The target is a ParB/Sulfiredoxin domain-containing protein from Microbacteriaceae.

Target sequence: MLWHPDPAAHDYDAAASYLALTIRAKDARRIADRLRAAKSTSFKAKDILRASALPLLPRDNPDVAKQLGRIAVGEPLSPCLIVRGDLAGGRPAQIADGYHRVCASNYIDEDADIPVRIVGL

Starting nanobody, numbered sequentially along its chain: QVQLVESGGGLVQAGDSLRLSCAASGLTFSNANSGWFRQAPGREREFVASINRSGKTLIGTDSVKGRFAISRDNAKNTMYLQMNSLKPEDTAVYYCAAAVFLSSREAKQYWGQGTQVTVSS

The two are predicted to dock like this:
Amino acid sequence: MLWHPDPAAHDYDAAASYLALTIRAKDARRIADRLRAAKSTSFKAKDILRASALPLLPRDNPDVAKQLGRIAVGEPLSPCLIVRGDLAGGRPAQIADGYHRVCASNYIDEDADIPVRIVGL
Amino acid sequence: QVQLVESGGGLVQAGDSLRLSCAASGLTFSNANSGWFRQAPGREREFVASINRSGKTLIGTDSVKGRFAISRDNAKNTMYLQMNSLKPEDTAVYYCAAAVFLSSREAKQYWGQGTQVTVSS
């Protein structure tokens, strides 16, 4: 599996749009800006899903299948954008961008290291 | 000079089987990720199945799971797609593809010309 070194510019806009469903738009934009400035790190696909309390989407999900096809022909994937959860507060991590890429990577290898940028709320 | 040549397509009736072949020259399938894609008129190209360098296979959608199987013959440098219990919705041009890794960050894609599969009811 190949990964771009950095997320695409539009991935931060997608993350902000996702977050704006649950927090104010200006706060969502501020988190996206912090993600843009964050260092790259990595987590296993299975751990990202578990920490986010999200299911593994089926491979016939159109967006998962699209990512599986990209992996098959060596197209690089964009790193994922994550908002850290709050264990004490019971809030799961949020995959602000890249949920389908995490699912596709898990089908390839559940122990695959997913490059991410991650910040707190 | 890399060439991928599909064969084995044709007109069949619902319930029939076909085996598609993809013969490669200029690359070695055991050193590549490879797979099958299909495209029906008016639709986006769809990932069908893949086989990686180590021989691990993946089916792209549940609609073909249990009916289609991908395999590779390294001695003949040929990849196959066995298609059983064909349905009219399997009608498409089927493409083989391969990705040759140039580095840990880059792969080159190669595509065949496609072979038509038509399944009549």

All structures and binding effects described here are computed rather than measured.

Would N33V, I59V and S104G together be expected to raise or lower binding?

Result: Lower it sharply, most likely. The binder's Asn33 (CDR1) starts out grazing target Ile71 and Ala72, while its Ile59 (CDR2) and Ser104 (CDR3) brush target Arg59 and Leu2. The mutant cannot be placed reliably, and such faint contacts do not explain why.

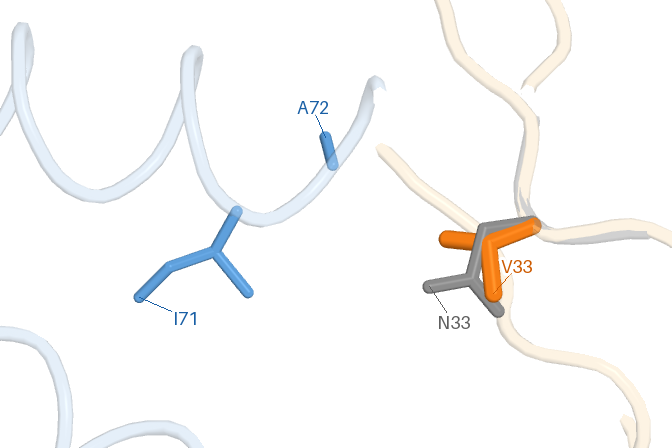
N33V laid onto the earlier pose beside target Ile71 and Ala72, with the old side chain gray, the new one orange and target residues blue. The close-ups each come from a single predicted structure, whose polar contacts are dashed; a bond that most other predictions lack is treated as absent in the text.

Do S34V, A99V and F101Y weaken or strengthen predicted binding?

Result: They weaken it greatly, leaving no trustworthy bound structure. In CDR3, binder Ala99 rests against target Val73 and Phe101 against target Leu2, while CDR1's Ser34 skims target Ala72. All three swaps add bulk, so crowding is plausible.

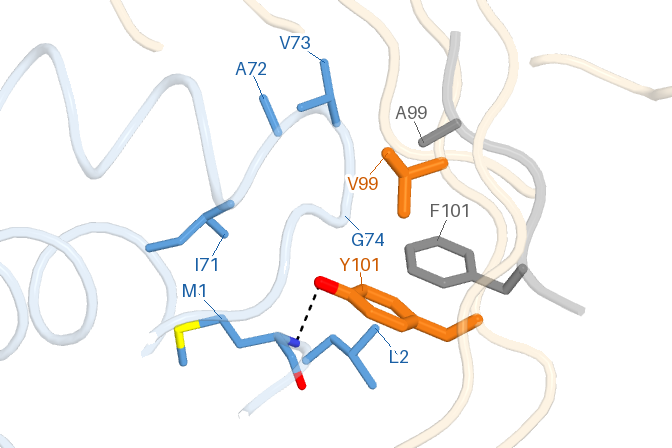
A99V and F101Y with target Leu2, Ala72, Val73 and their neighbors.

Does the mutant carrying L58P, I59K and E106D show enhanced predicted affinity?

Result: No, much diminished, with its position on the target unresolved. Binder Leu58 in CDR2 normally meets target Leu68, whereas the other two sites make only glancing contact. Proline may shorten that hydrophobic reach and distort the backbone.

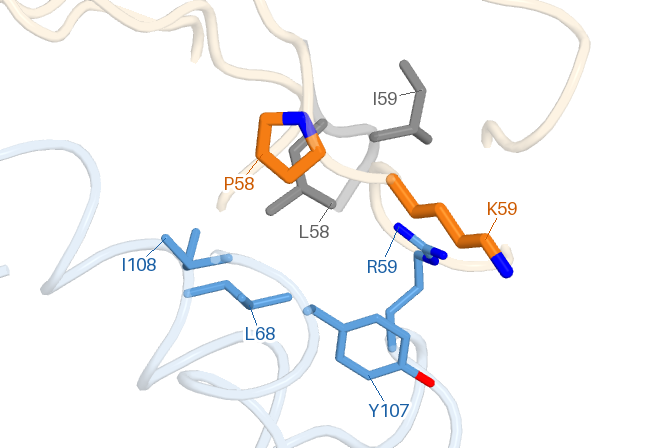
L58P and I59K laid onto the earlier pose near target Arg59 and Leu68.

Would N33I, I59Q and A107F be expected to disrupt binding?

Result: Yes, severely, and no convincing complex emerges. The binder's small Ala107 in CDR3 lies against target Gly74, where a phenyl ring may not fit. The swaps at the two lightly engaged sites could also contribute.

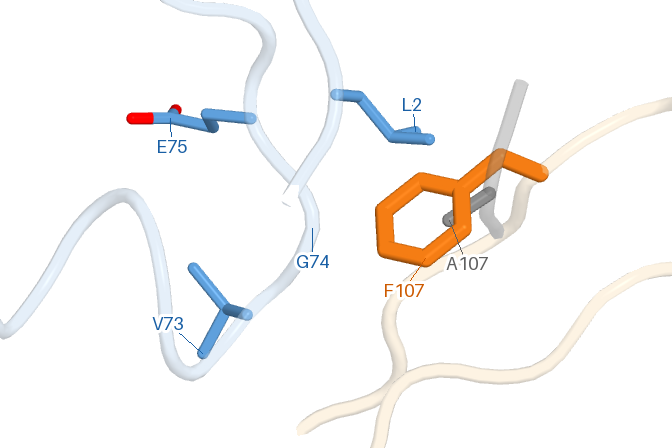
A107F laid onto the earlier pose near target Val73, Gly74 and Glu75.

If we make I59Y, L102Y and S104P, do we lose predicted affinity?

Result: Yes, it falls. Binder Tyr59 adds a faint touch on target Leu68, Tyr102 finds no lasting partner, and Pro104 still brushes target Leu2. Binder Ala107 leaves target Gly74, perhaps because proline reshapes CDR3.

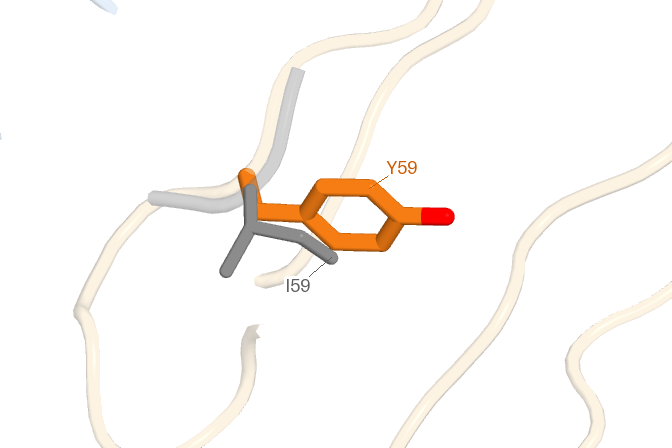
I59Y, with no target residue close enough to be drawn.

Relative to the running best, would S34G, L58V and I59Y be expected to raise or lower binding?

Result: Raise it, most likely, and all three swaps carry forward. Binder Val58 keeps target Leu68 and adds Ile108. Gly34 gives up a weak touch on target Ala72, and Tyr59 stays peripheral. Binder Ser50 and Lys56 now settle against target Ala72 and Ile108, respectively. Smaller side chains may let the surfaces close up, though no single swap can take the credit.

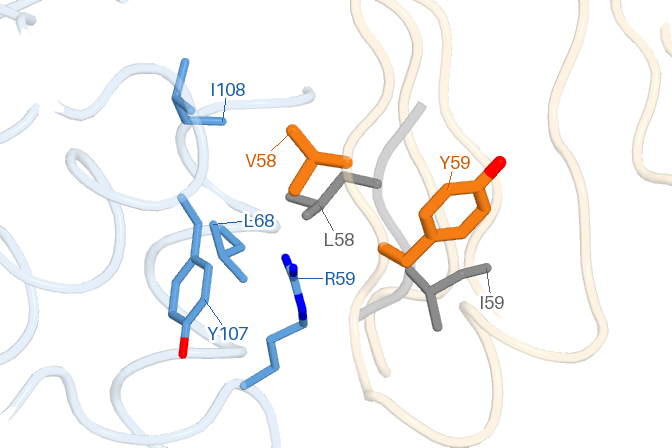
L58V and I59Y with target Arg59, Leu68, Tyr107 and Ile108.

Do S50G, F101V and S104G weaken or strengthen predicted binding?

Result: They weaken it greatly. Binder Gly50 in CDR2 loses target Ala72, and Val101 scarcely reaches the target Leu2 that phenylalanine covered. Gly104 stays marginal, and binder Lys56 no longer leans on target Ile108. Trimming side chains seems to give away useful surface.

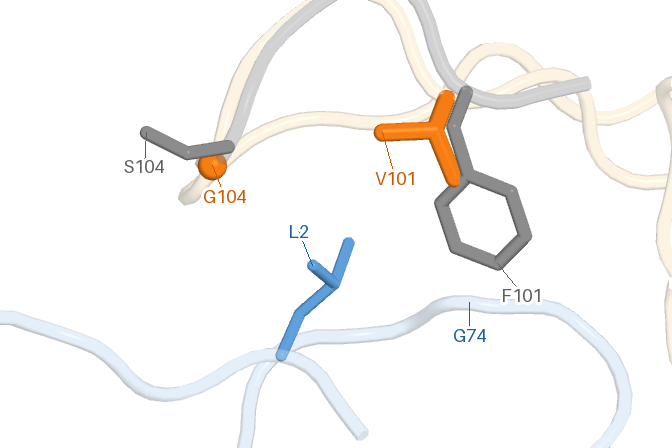
F101V and S104G with target Leu2 and Gly74.

Does the K56R, V58L and Q109N mutant show enhanced predicted affinity?

Result: No, diminished. In CDR3, binder Asn109 gains a hydrogen bond to the backbone of target Val73. But Arg56 and Leu58 both lose target Ile108, and binder Ser50 slips off target Ala72. The loosened CDR2 probably outweighs the new bond.

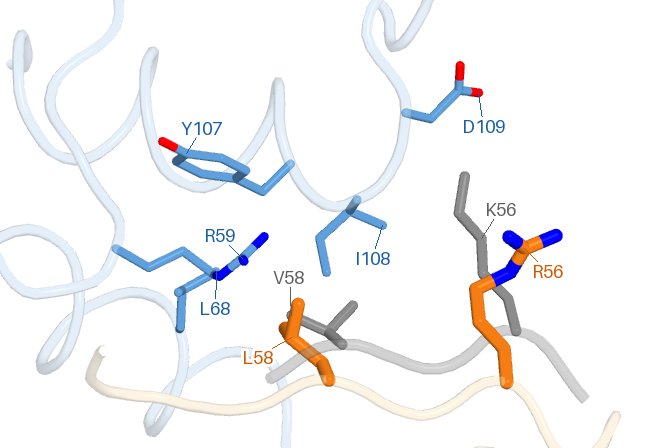
V58L and K56R with target Leu68, Tyr107, Ile108 and their neighbors.

Would N33G, Y59L and R105H be expected to disrupt binding?

Result: Yes, severely, with no dependable bound arrangement. In the running best, binder Asn33 hydrogen-bonds to the backbone of target Ala72, and glycine has no side chain to do this. Binder Tyr59 and CDR3's Arg105 only skim the target, making N33G a reasonable suspect.

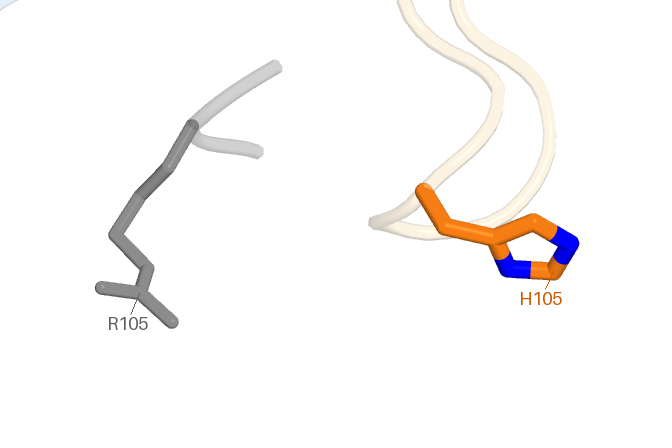
R105H laid onto the earlier pose, with no target residue close enough to be drawn.

If we make S50L, S104T and R105K, do we lose predicted affinity?

Result: No, we gain it, and all three swaps join the running best. Binder Leu50 spans target Ala72 and Ile108, suiting these nonpolar helix residues better than serine would seem to. Thr104 and Lys105 only graze target Leu2.

Elsewhere, binder Asn33 bonds to the backbone of target Ile71, framework Phe37 gains target Ala72, and Val58 gains target Tyr107. Binder Lys56 loses its hydrogen bond and close fit with target Ile108. Leu50 is the likeliest contributor, although it is not tested alone.

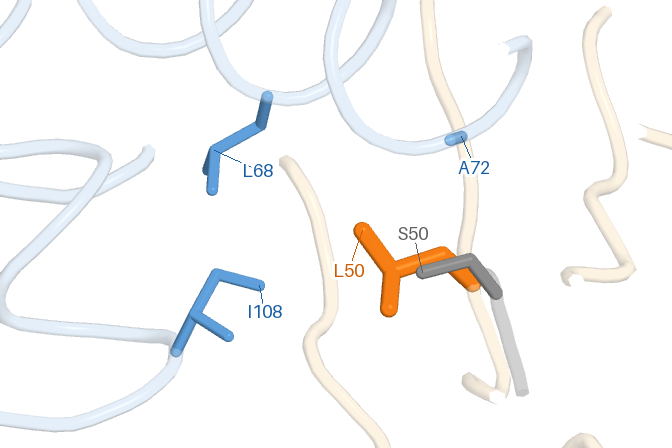
S50L with target Leu68, Ala72 and Ile108.

Would L50S, V58L and T104P be expected to raise or lower binding?

Result: Lower it sharply, most likely. Binder Ser50 only brushes target Ala72, Leu58 retains just target Leu68, and Pro104 remains peripheral. Binder Asn33 and Gly60 lose their hydrogen bonds to target Ile71 and Asp60. Binder Lys56 regains its bond to target Ile108, but that apparently cannot replace the hydrophobic contacts.

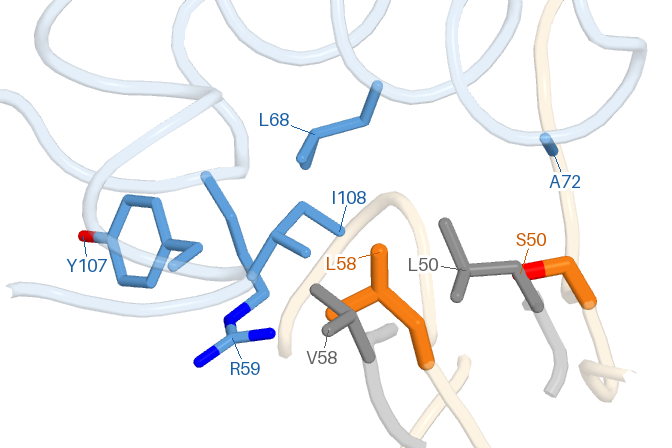
V58L and L50S with target Leu68, Ala72, Tyr107 and Ile108.

Do N33I, K56F and Q109V weaken or strengthen predicted binding?

Result: They weaken it greatly, and the mutant's placement is uncertain. Binder Asn33 and Gln109 had hydrogen-bonded to target Ile71 and Glu75, which their nonpolar replacements cannot do through their side chains. Binder Lys56 had only skimmed target Tyr107 and Ile108.

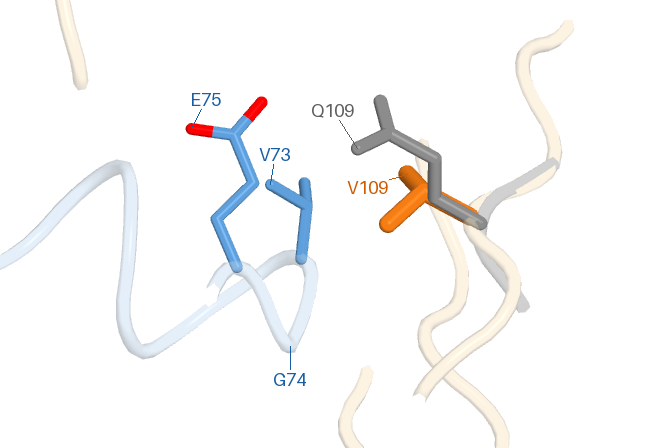
Q109V laid onto the earlier pose near target Val73, Gly74 and Glu75.

Does the A97I, A99F and Q109Y mutant show enhanced predicted affinity?

Result: No, much diminished, with no reliable fit. All three CDR3 positions sit by target Val73, with binder Ala99 and Gln109 in close contact. Enlarging them together probably overfills that space.

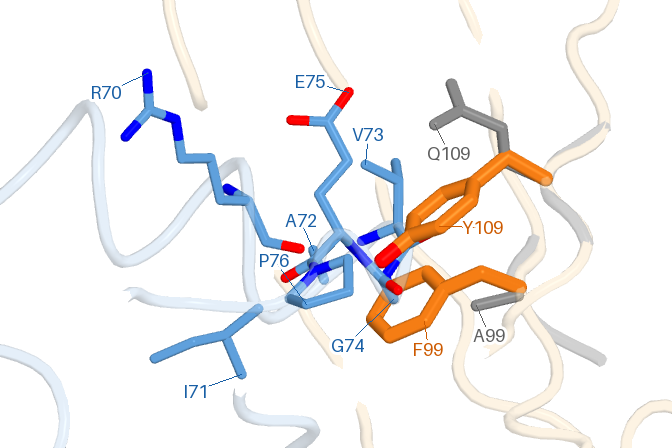
Q109Y and A99F laid onto the earlier pose around target Val73 and Glu75.

Would V58I, F101I and T104D be expected to disrupt binding?

Result: Yes, severely. Binder Ile58 loses target Tyr107, Ile101 loses target Leu2, and Asp104 stays at the edge. Binder Leu50 also leaves target Ile108, and the Asn33 and Gly60 hydrogen bonds disappear. The swaps at 58 and 101 look conservative, but shape may matter as much as hydrophobicity.

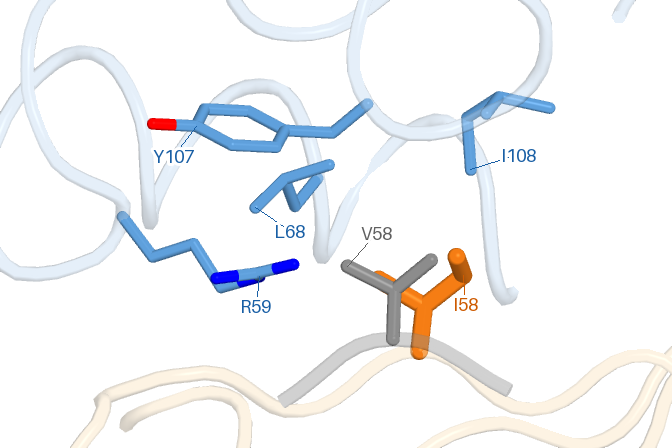
V58I with target Arg59, Leu68, Tyr107 and Ile108.

If we make L50Y, V58I and S103G, do we lose predicted affinity?

Result: Yes, it falls. Binder Tyr50 still spans target Ala72 and Ile108, but Ile58 keeps only Ile108, and Gly103 loses a faint touch on target Leu2. Binder Asn33 and Phe37 let go of target Ile71 and Ala72, respectively. Two larger CDR2 side chains may nudge the surfaces apart.

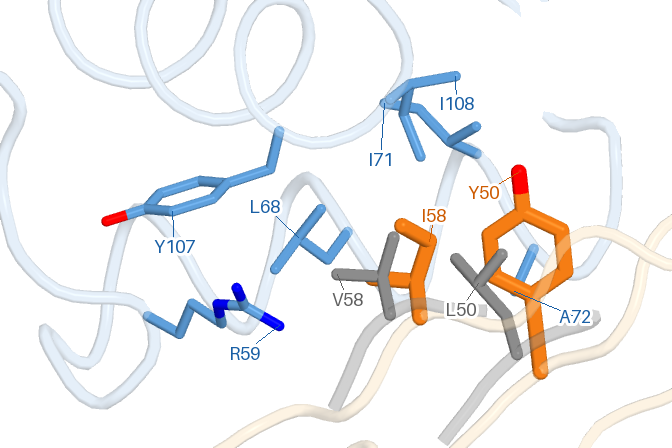
V58I and L50Y with target Leu68, Ala72, Tyr107 and Ile108.

Would N33K, F101I and S103I be expected to raise or lower binding?

Result: Lower it sharply, most likely. Binder Lys33 keeps the bond to target Ile71 and adds contact with Ala72, Ile101 still meets target Leu2, and Ile103 has no stable partner. Binder Gly60 loses its bond to target Asp60, but others form, so the contacts do not explain so large a drop.

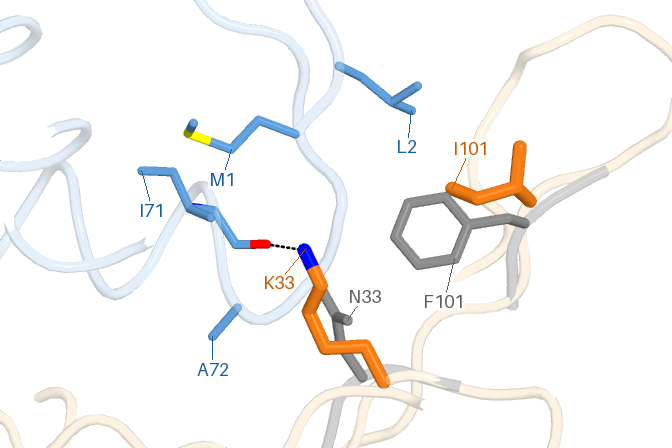
N33K and F101I with target Met1, Leu2, Ile71 and Ala72.

The best design overall carries S34G, S50L, L58V, I59Y, S104T and R105K. It is predicted to bind better than the start, with a confidently modelled interface.

Final sequence: QVQLVESGGGLVQAGDSLRLSCAASGLTFSNANGGWFRQAPGREREFVALINRSGKTVYGTDSVKGRFAISRDNAKNTMYLQMNSLKPEDTAVYYCAAAVFLSTKEAKQYWGQGTQVTVSS

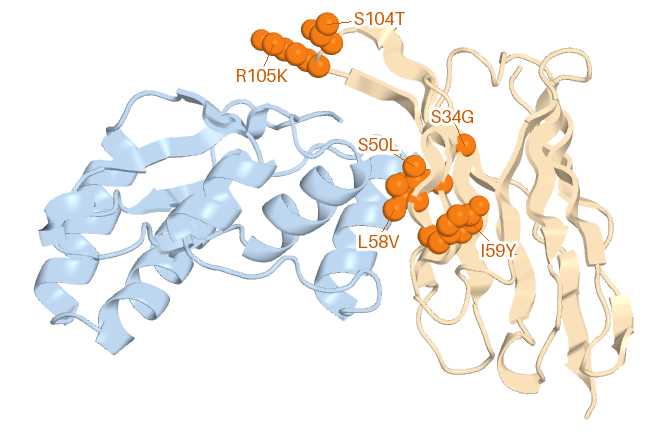
The final complex, with the target pale blue, the binder pale orange and side chains that differ from the start as orange spheres.

The predictions favor a snug hydrophobic face against the target's helical Leu68, Gly69, Ala72, Val73, Tyr107 and Ile108. The binder's framework Phe37, Phe47 and Trp111 supply aromatic surface, while CDR2 does best with a medium nonpolar side chain, Leu50, beside a compact Val58. In CDR3, they favor small Ala99 and Ala107 against target Val73 and Gly74, and aromatic Phe101 against target Leu2.

Polar contacts complete the modelled interface. Binder Asn33 hydrogen-bonds to the backbone of target Ile71, Gln109 to target Glu75, and Gly60 to target Asp60, backbone to backbone. Binder Asp62 forms a salt bridge with target Arg59, although binder Lys65 puts a like charge nearby.

Because the swaps always come in groups, the cautions are inferences. The predictions argue against adding bulk around target Val73 and Gly74, shrinking binder position 50, enlarging 58, introducing proline at 58 or 104, or replacing Asn33 or Phe101.